# Fitting a nanobody to a bacterial fatty acid metabolism regulator

A tyrosine sits in a loop beside a helical face of our target, a bacterial fatty acid metabolism regulator protein. Loop and helices together form the site for a nanobody binder.

Target sequence: MARPKSEEKRNTLLSVATKVFARNGLTASTSSITTEAGMAAGTLFIYFKGKDELLNALYVEIKKDLAEAMLRDYRDNSSAEEAMKHVWNNYIDWGIQNPDSLAVLHKLKVWEGLKPEIPEETAKRLCQLQTLTETAIAGGALKDIPYEFMLALFSAQTETVMQFIKQDPDKAELYKERGFELFWTGVNKTDRQHTN

Starting nanobody: QVQLQESGGGLVQAGGSLRLSCAASGTTISDYAMGWYRQAPGKERELVAGITPENLKLYADSVKSRFTISRDNAKNTVYLQMNSLKPEDTAVYYCAAREPGRRRFYYWGQGTQVTVSS

Predicted starting complex, target first:
């Protein structure tokens, strides 16, 4: 079923805002966004009370899109390694396909006005990856480190892989595979890892 | 007080099937991550299968495609269907529960013996 016309315009504003903020930084004006969207200057304020509301809504939409991408096609018969590799590959592919969203997400993470209001459905999707990861940690498949730290290490390493793929696309599979091997060796809890 | 009670273990020939059940009492397990662990003689206890509150599932490589974890929240019970059993599946199988916000499985059953003969 097609979305309501008002939701279509809201989504267009968010898409254009992503491009403008990625290109010009978070200081870019709301008028530059409406101009590039082909809309009247006041149209943005029908959907967002101001730029701060726009930025928080954009963060929510980017996080929602990312969360859906990371678990897309997750197989219920996965091992912890297979699950992590699936998420690893999906995040890298998402970042390569969505460089503006990734850039804006990083700018928003350090923005002092960030106070996103997460809808219940979106919160459930974000929780799926976290609870899956925490279950693997509790089950002993992964080293016992805080989820937020593991997520930070994961993000840093996948984004390094994205950089190398951007510079050398012919080796994309090599970088994804070798990058995952290094990451997995560091976080998995195997019989041969070490003695405590 | 949360208690977990395993049942369904026993002796089975290689290639056979068993279904383990874990009945929980003292709380509802709908918000818990649940797991089946096993410990063979001389080995460390290992996670065999885990299931999140959202019904996402994880398996050990050695049992994936042969074992299926499931839960029935109405019966407050978790199951492990074990098909195509091999002698190396011989172990004591433990049910475990992890409440939200915890880093470890805190509640454990007493275990049920599974013996697979060749």
């Amino acid at each position: 079923m097609a979305r309501p016309k008002s939701e279509e315009k809201r989504n267009t504003l968010l898409s254009v805002a992503t491009k403008v903020f990625a290109r010009n930084g978070l200081t870019a004006s709301t008028s530059s966004i409406t101009t590039e969207a082909g809309m009247a200057a006041g149209t943005l304020f029908i959907y967002f009370k101001g730029k701060d509301e726009l930025l928080n809504a954009l963060y929510v939409e980017i996080k929602k899109d990312l969360a859906e991408a990371m678990l897309r096609d997750y197989r219920d018969n996965s091992s912890a390694e297979e699950a992590m590799k699936h998420v690893w590959n999906n995040y890298i592919d998402w970042g390569i396909q969505n460089p503006d969203s990734l850039a804006v997400l990083h700018k928003l993470k350090v923005w002092e006005g960030l106070k996103p209001e997460i809808p219940e459905e979106t919160a459930k999707r974000l929780c799926q990856l976290q609870t899956l990861t925490e279950t693997a940690i509790a089950g002993g498949a992964l080293k016992d480190i805080p989820y937020e730290f593991m997520l930070a290490l994961f993000s840093a390493q996948t984004e390094t892989v994205m950089q190398f793929i951007k510079q050398d696309p012919d080796k994309a599979e090599l970088y994804k595979e070798r990058g995952f091997e290094l990451f997995w060796t560091g976080v998995n809890k195997t019989d041969r890892q070490h003695t405590n | 007080q949360v208690q977990l009670q395993e049942s369904g273990g026993g002796l089975v020939q290689a290639g056979g099937s068993l279904r383990l059940s874990c009945a929980a009492s003292g709380t509802t397990i709908s918000d818990y991550a649940m797991g089946w662990y096993r410990q063979a003689p001389g080995k460390e206890r290992e996670l065999v299968a885990g299931i999140t509150p959202e019904n996402l599932k994880l398996y050990a490589d050695s049992v994936k495609s042969r074992f299926t974890i499931s839960r029935d929240n109405a019966k407050n019970t978790v199951y492990l269907q074990m098909n195509s059993l091999k002698p190396e599946d011989t172990a004591v199988y433990y049910c475990a529960a992890r409440e939200p916000g915890r880093r470890r499985f805190y509640y454990w059953g007493q275990g049920t013996q599974v013996t697979v003969s060749s």

All structures and outcomes here are inferred from computer predictions, not measured. Each variant is compared with the parent, the best design so far. Numbering is sequential along each chain rather than by an antibody scheme, and every substitution is in the binder.

## 1. L58D

Does predicted binding rise after L58D? No, it falls sharply. In the parent, L58 of the binder's CDR2 loop rests against target L132 and A136. With aspartate, the binder cannot be placed reliably, probably because burying a charge against these nonpolar residues is costly.

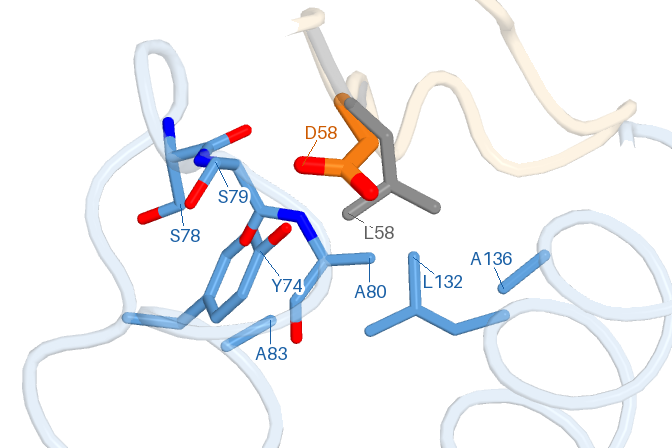
L58D laid onto the parent's pose, with the old side chain gray, the new one orange and target residues, including L132 and A136, blue. Here and below, any dashes link polar atoms that lie close in one sampled model; the text counts only contacts that most of the models share.

## 2. L58H

May I ask whether L58H is bad news for predicted binding? Yes, very bad news. No dependable pose emerges. Histidine's flat, polar ring seems a poor replacement for leucine against target L132 and A136.

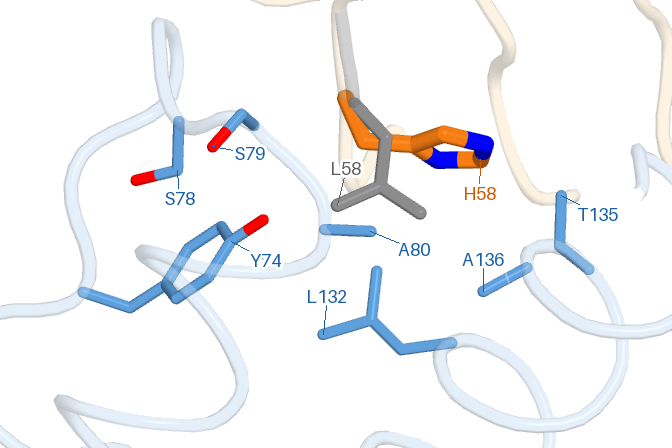
L58H laid onto the parent's pose, near target L132, T135 and A136.

## 3. R103N

Would the R103N variant lose its grip? No, its modelled grip stays about the same. This CDR3 residue trades a salt bridge with target D144 for glancing contact with E134 and A138, suggesting that the bridge adds little.

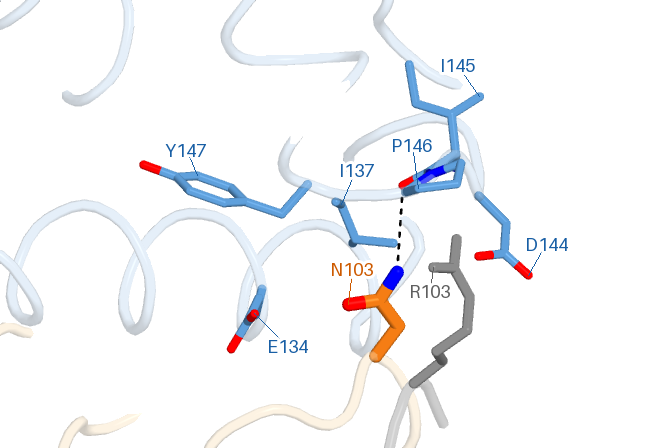
R103N with target E134 and D144.

## 4. T52S

Does binding rise after T52S? Yes, it is predicted to rise, and the variant becomes the parent. In CDR2, threonine lies against target T131 and L132, whereas serine hydrogen-bonds to Q128. The binder's framework Y37 moves its hydrogen bond from the backbone of target A138 to that of T135. Binder L56 reaches target L71, while binder L58 exchanges target L132 for S79. Removing a methyl group may let the whole face settle differently.

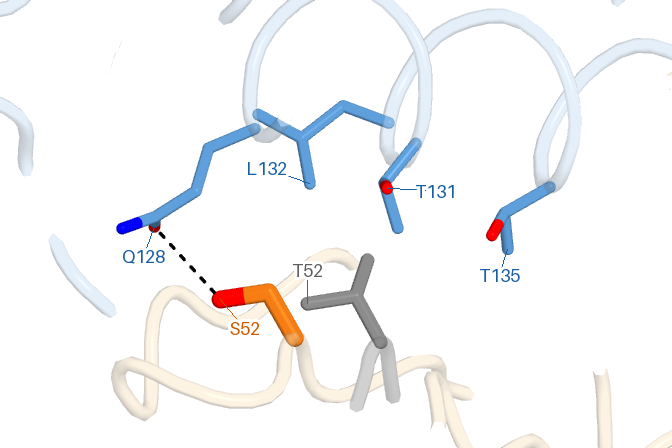
T52S with target Q128, T131 and L132.

## 5. P53E

Is P53E bad news for predicted binding? No, it is good news, and the substitution is kept. Proline at this CDR2 position makes no lasting contact. Glutamate touches target T131 and hydrogen-bonds to it, and binder R98 gains a bond there too. Supplying partners for this polar residue plausibly explains the gain.

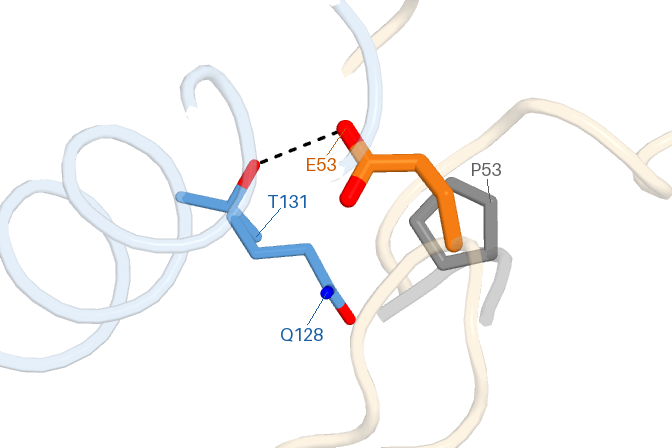
P53E with target Q128 and T131.

## 6. L58Y

Would the L58Y variant lose its grip? Yes, its predicted grip loosens greatly. Leucine now nestles against target S79, A80 and T135, but tyrosine yields no reliable pose. Its ring is probably too bulky for the space between loop and helix.

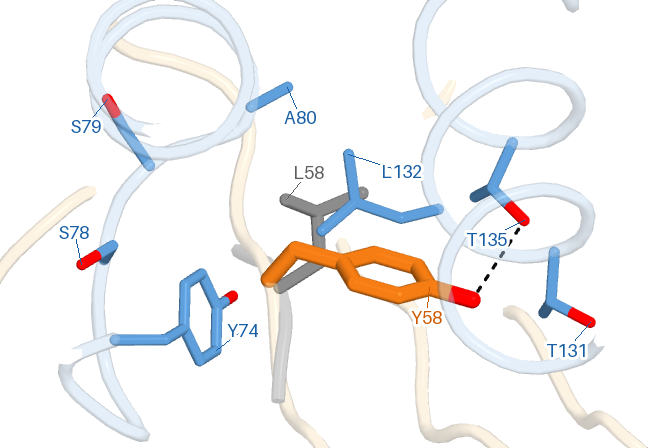
L58Y with target S79, A80 and T135.

## 7. L56N and F105N

Does computed binding rise after L56N with F105N? No, it falls steeply. In CDR2, N56 still touches target Y74 and hydrogen-bonds to Q128, but loses leucine's contact with L71. In CDR3, N105 gives up phenylalanine's packing against target E134 and T135. New salt bridges from binder R98 and R104 to target E134 apparently cannot replace the lost packing, though neither substitution can be blamed alone.

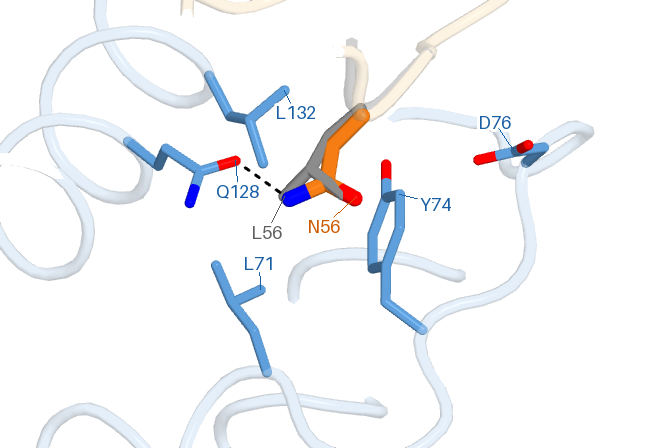
L56N with target L71, Y74 and Q128.

## 8. G50F

May I ask whether G50F is bad news for binding? Yes, the prediction is much worse, with no trustworthy pose. G50 in CDR2 only grazes target T135, yet a phenyl ring there may hold the binder away from the helix.

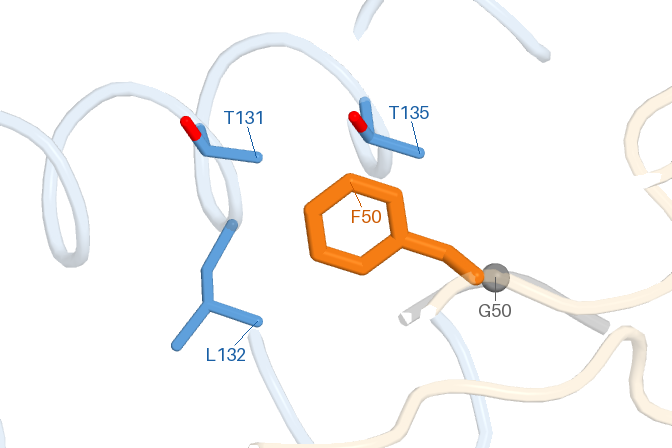
G50F with target T131, L132 and T135.

## 9. E53P and R103T

Would a variant with E53P and R103T lose its grip? Yes, its modelled grip loosens greatly, and its placement becomes uncertain. Restoring proline removes the side chain that bonds to target T131, while the parent's R103 only brushes target E134 and P146. Earlier parents tolerate this proline, so the contacts do not fully explain so large a drop.

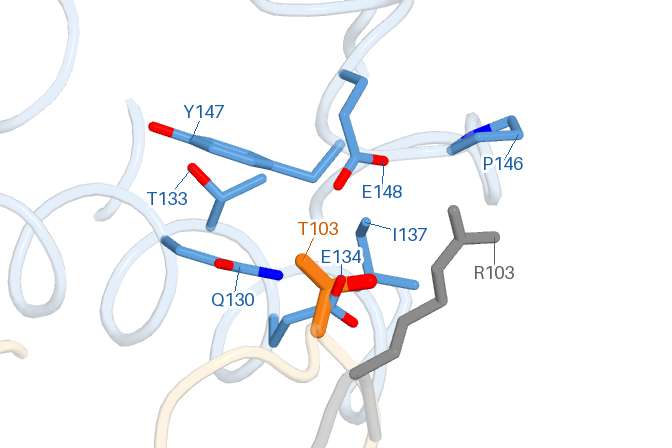
R103T laid onto the parent's pose, near target E134 and P146.

## 10. L56Y and L58S

Does predicted binding rise after L56Y with L58S? No, it plunges, and no convincing pose remains. One replaced leucine touches target L71, Y74 and Q128, the other S79, A80 and T135. Serine may leave a gap, or tyrosine may bury an unpaired hydroxyl. This variant cannot separate the two.

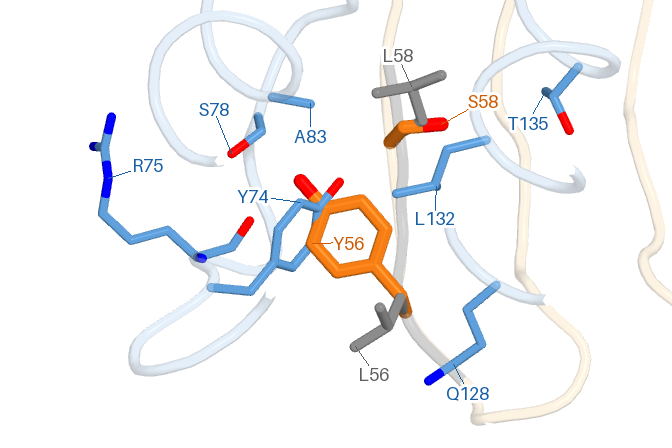
L56Y and L58S laid onto the parent's pose, near target Y74, Q128 and T135.

## 11. R104N

Is R104N bad news for predicted binding? Yes, it is. This CDR3 residue loses its salt bridge to target D144 and merely skims E134. Although binder Y106 gains contacts, binder Y37 and F105 both let go of target T135, which may matter more than the bridge.

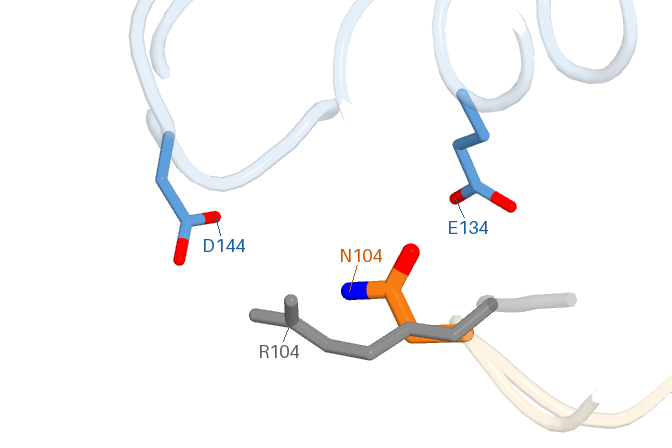
R104N with target E134 and D144.

## 12. K57P

Would the K57P variant lose its grip? Yes, its grip is expected to loosen. Both residues at this CDR2 position touch target D76 and make a backbone hydrogen bond to Y74, and binder D61 even gains a bond to target S79. The contacts leave the decline unexplained.

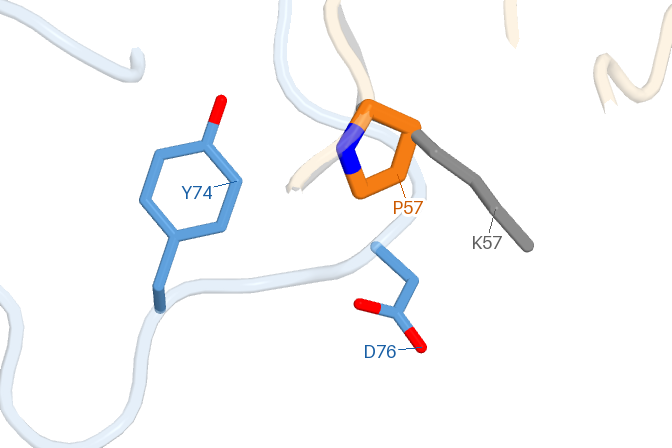
K57P with target Y74 and D76.

## 13. R104G

Does computed binding rise after R104G? No, it stays about flat, and the parent stands. The bridge to target D144 disappears again, so it seems dispensable. Binder F105 loses target E134, but unlike R104N, this substitution preserves the contacts with target T135.

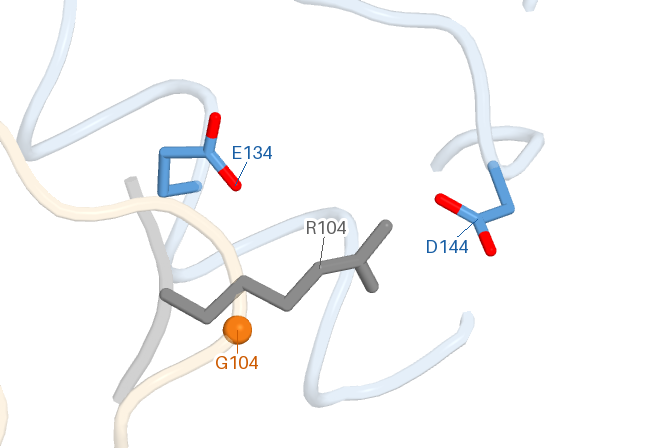
R104G with target E134 and D144.

## 14. D31F and L56N

May I ask whether D31F with L56N is bad news for binding? Yes, the prediction is far worse, with no settled pose. D31F removes a CDR1 salt bridge to target K124, and L56N puts a polar amide beside target L71 and Y74. Both variants containing L56N fare badly, which casts suspicion on it without isolating it.

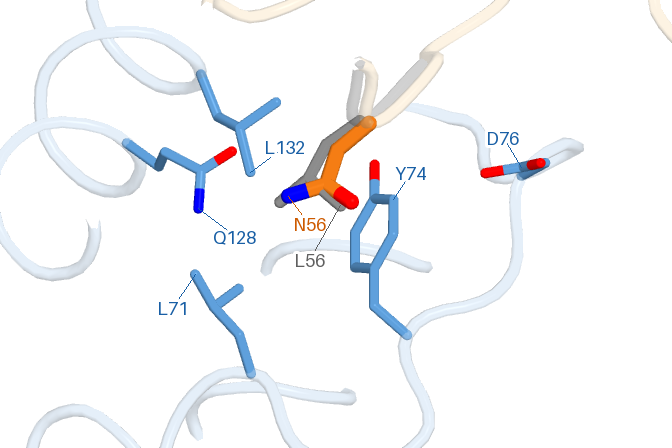
L56N laid onto the parent's pose, near target L71, Y74 and Q128.

## 15. E54L and L56F

Would a variant with E54L and L56F lose its grip? No, its predicted grip tightens, and both substitutions carry forward. In CDR2, E54 touches only target Q128, whereas L54 lies along K124, R125 and Q128 and bonds to Q128 through its backbone. Binder F56 keeps leucine's contacts and adds target L132, while binder E53 gains a bond to target Q128. Broader nonpolar packing probably helps, with credit going to the pair.

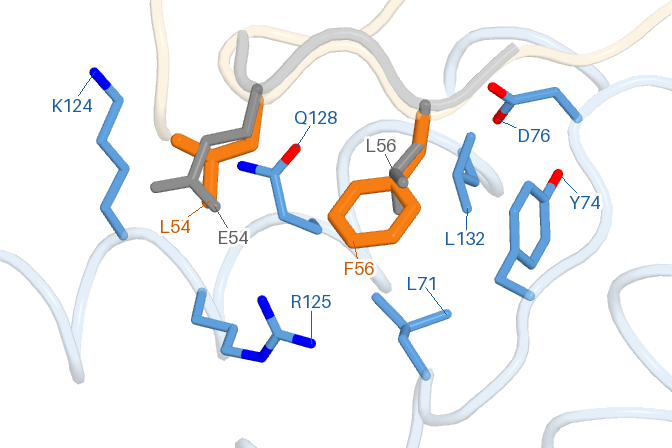
E54L and L56F with target L71, Y74, K124, R125, Q128 and L132.

## 16. N55K and R102Q

Does predicted binding rise after N55K with R102Q? No, it stays roughly level, and neither is kept. Before and after, CDR2 position 55 scarcely reaches target D76, and CDR3 position 102 has no stable partner. Binder S52 and E53 lose contact with target T131 at no evident cost.

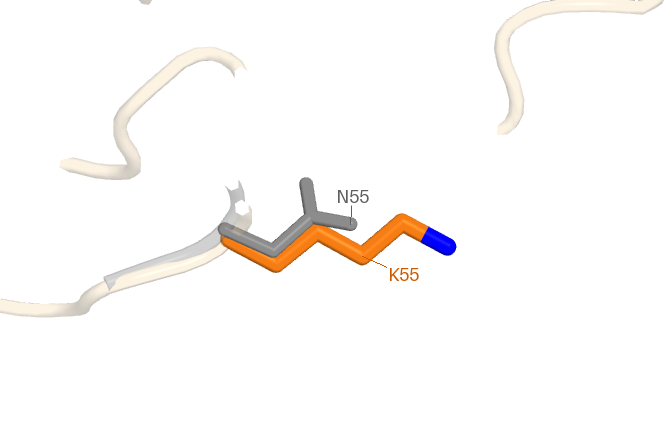
N55K, with no target residue close enough to be drawn.

## 17. L58M

Is L58M bad news for predicted binding? Yes, very bad news. Methionine keeps target A80 and T135, loses S79 and adds L132 and A136. Meanwhile, binder Y37 and E53 lose their hydrogen bonds to target T135 and Q128, respectively. The longer side chain may displace its neighbours, suggesting that shape matters here as well as nonpolar character.

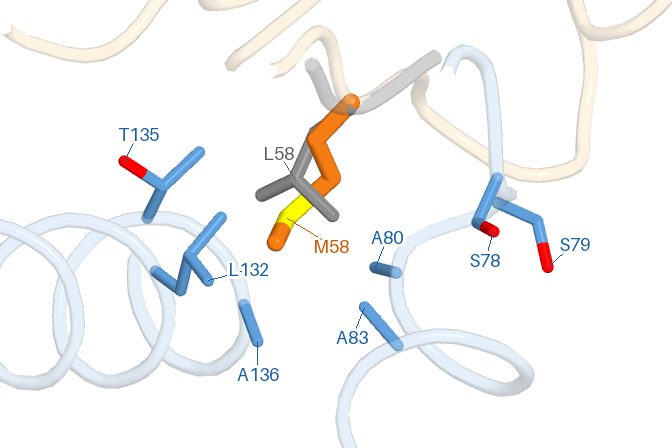
L58M with target S79, A80, L132, T135 and A136.

## What this target wants

The best design is variant 15, carrying T52S, P53E, E54L and L56F. It is predicted to bind far better than the start, with a confidently modelled interface.

Final sequence: QVQLQESGGGLVQAGGSLRLSCAASGTTISDYAMGWYRQAPGKERELVAGISELNFKLYADSVKSRFTISRDNAKNTVYLQMNSLKPEDTAVYYCAAREPGRRRFYYWGQGTQVTVSS

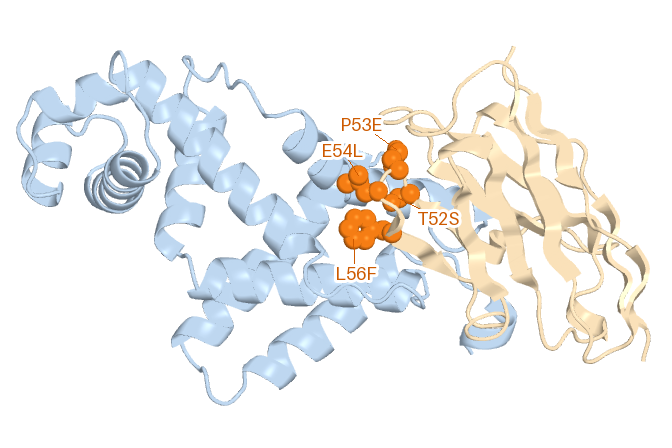
The final complex, with the target pale blue, the binder pale orange and side chains that differ from the start as orange spheres.

The predictions favor an interface carried by CDR2. They prefer leucine at binder position 58 to every alternative tried, along with a small serine at 52 and a hydrogen-bonding glutamate at 53, facing target Q128 and T131. They also favor leucine at 54 paired with phenylalanine at 56, covering the target's helix and reaching its Y74. Binder Y37 and F105 appear to lend support at target T135, while the individual CDR3 salt bridges to target D144 seem optional.

In the binder, the predictions argue against a bulky ring at 50, proline at 57, asparagine at 104 and, less certainly, polar side chains at 56. Above all, they discourage charged, aromatic or longer side chains at 58, even one that touches more of the target.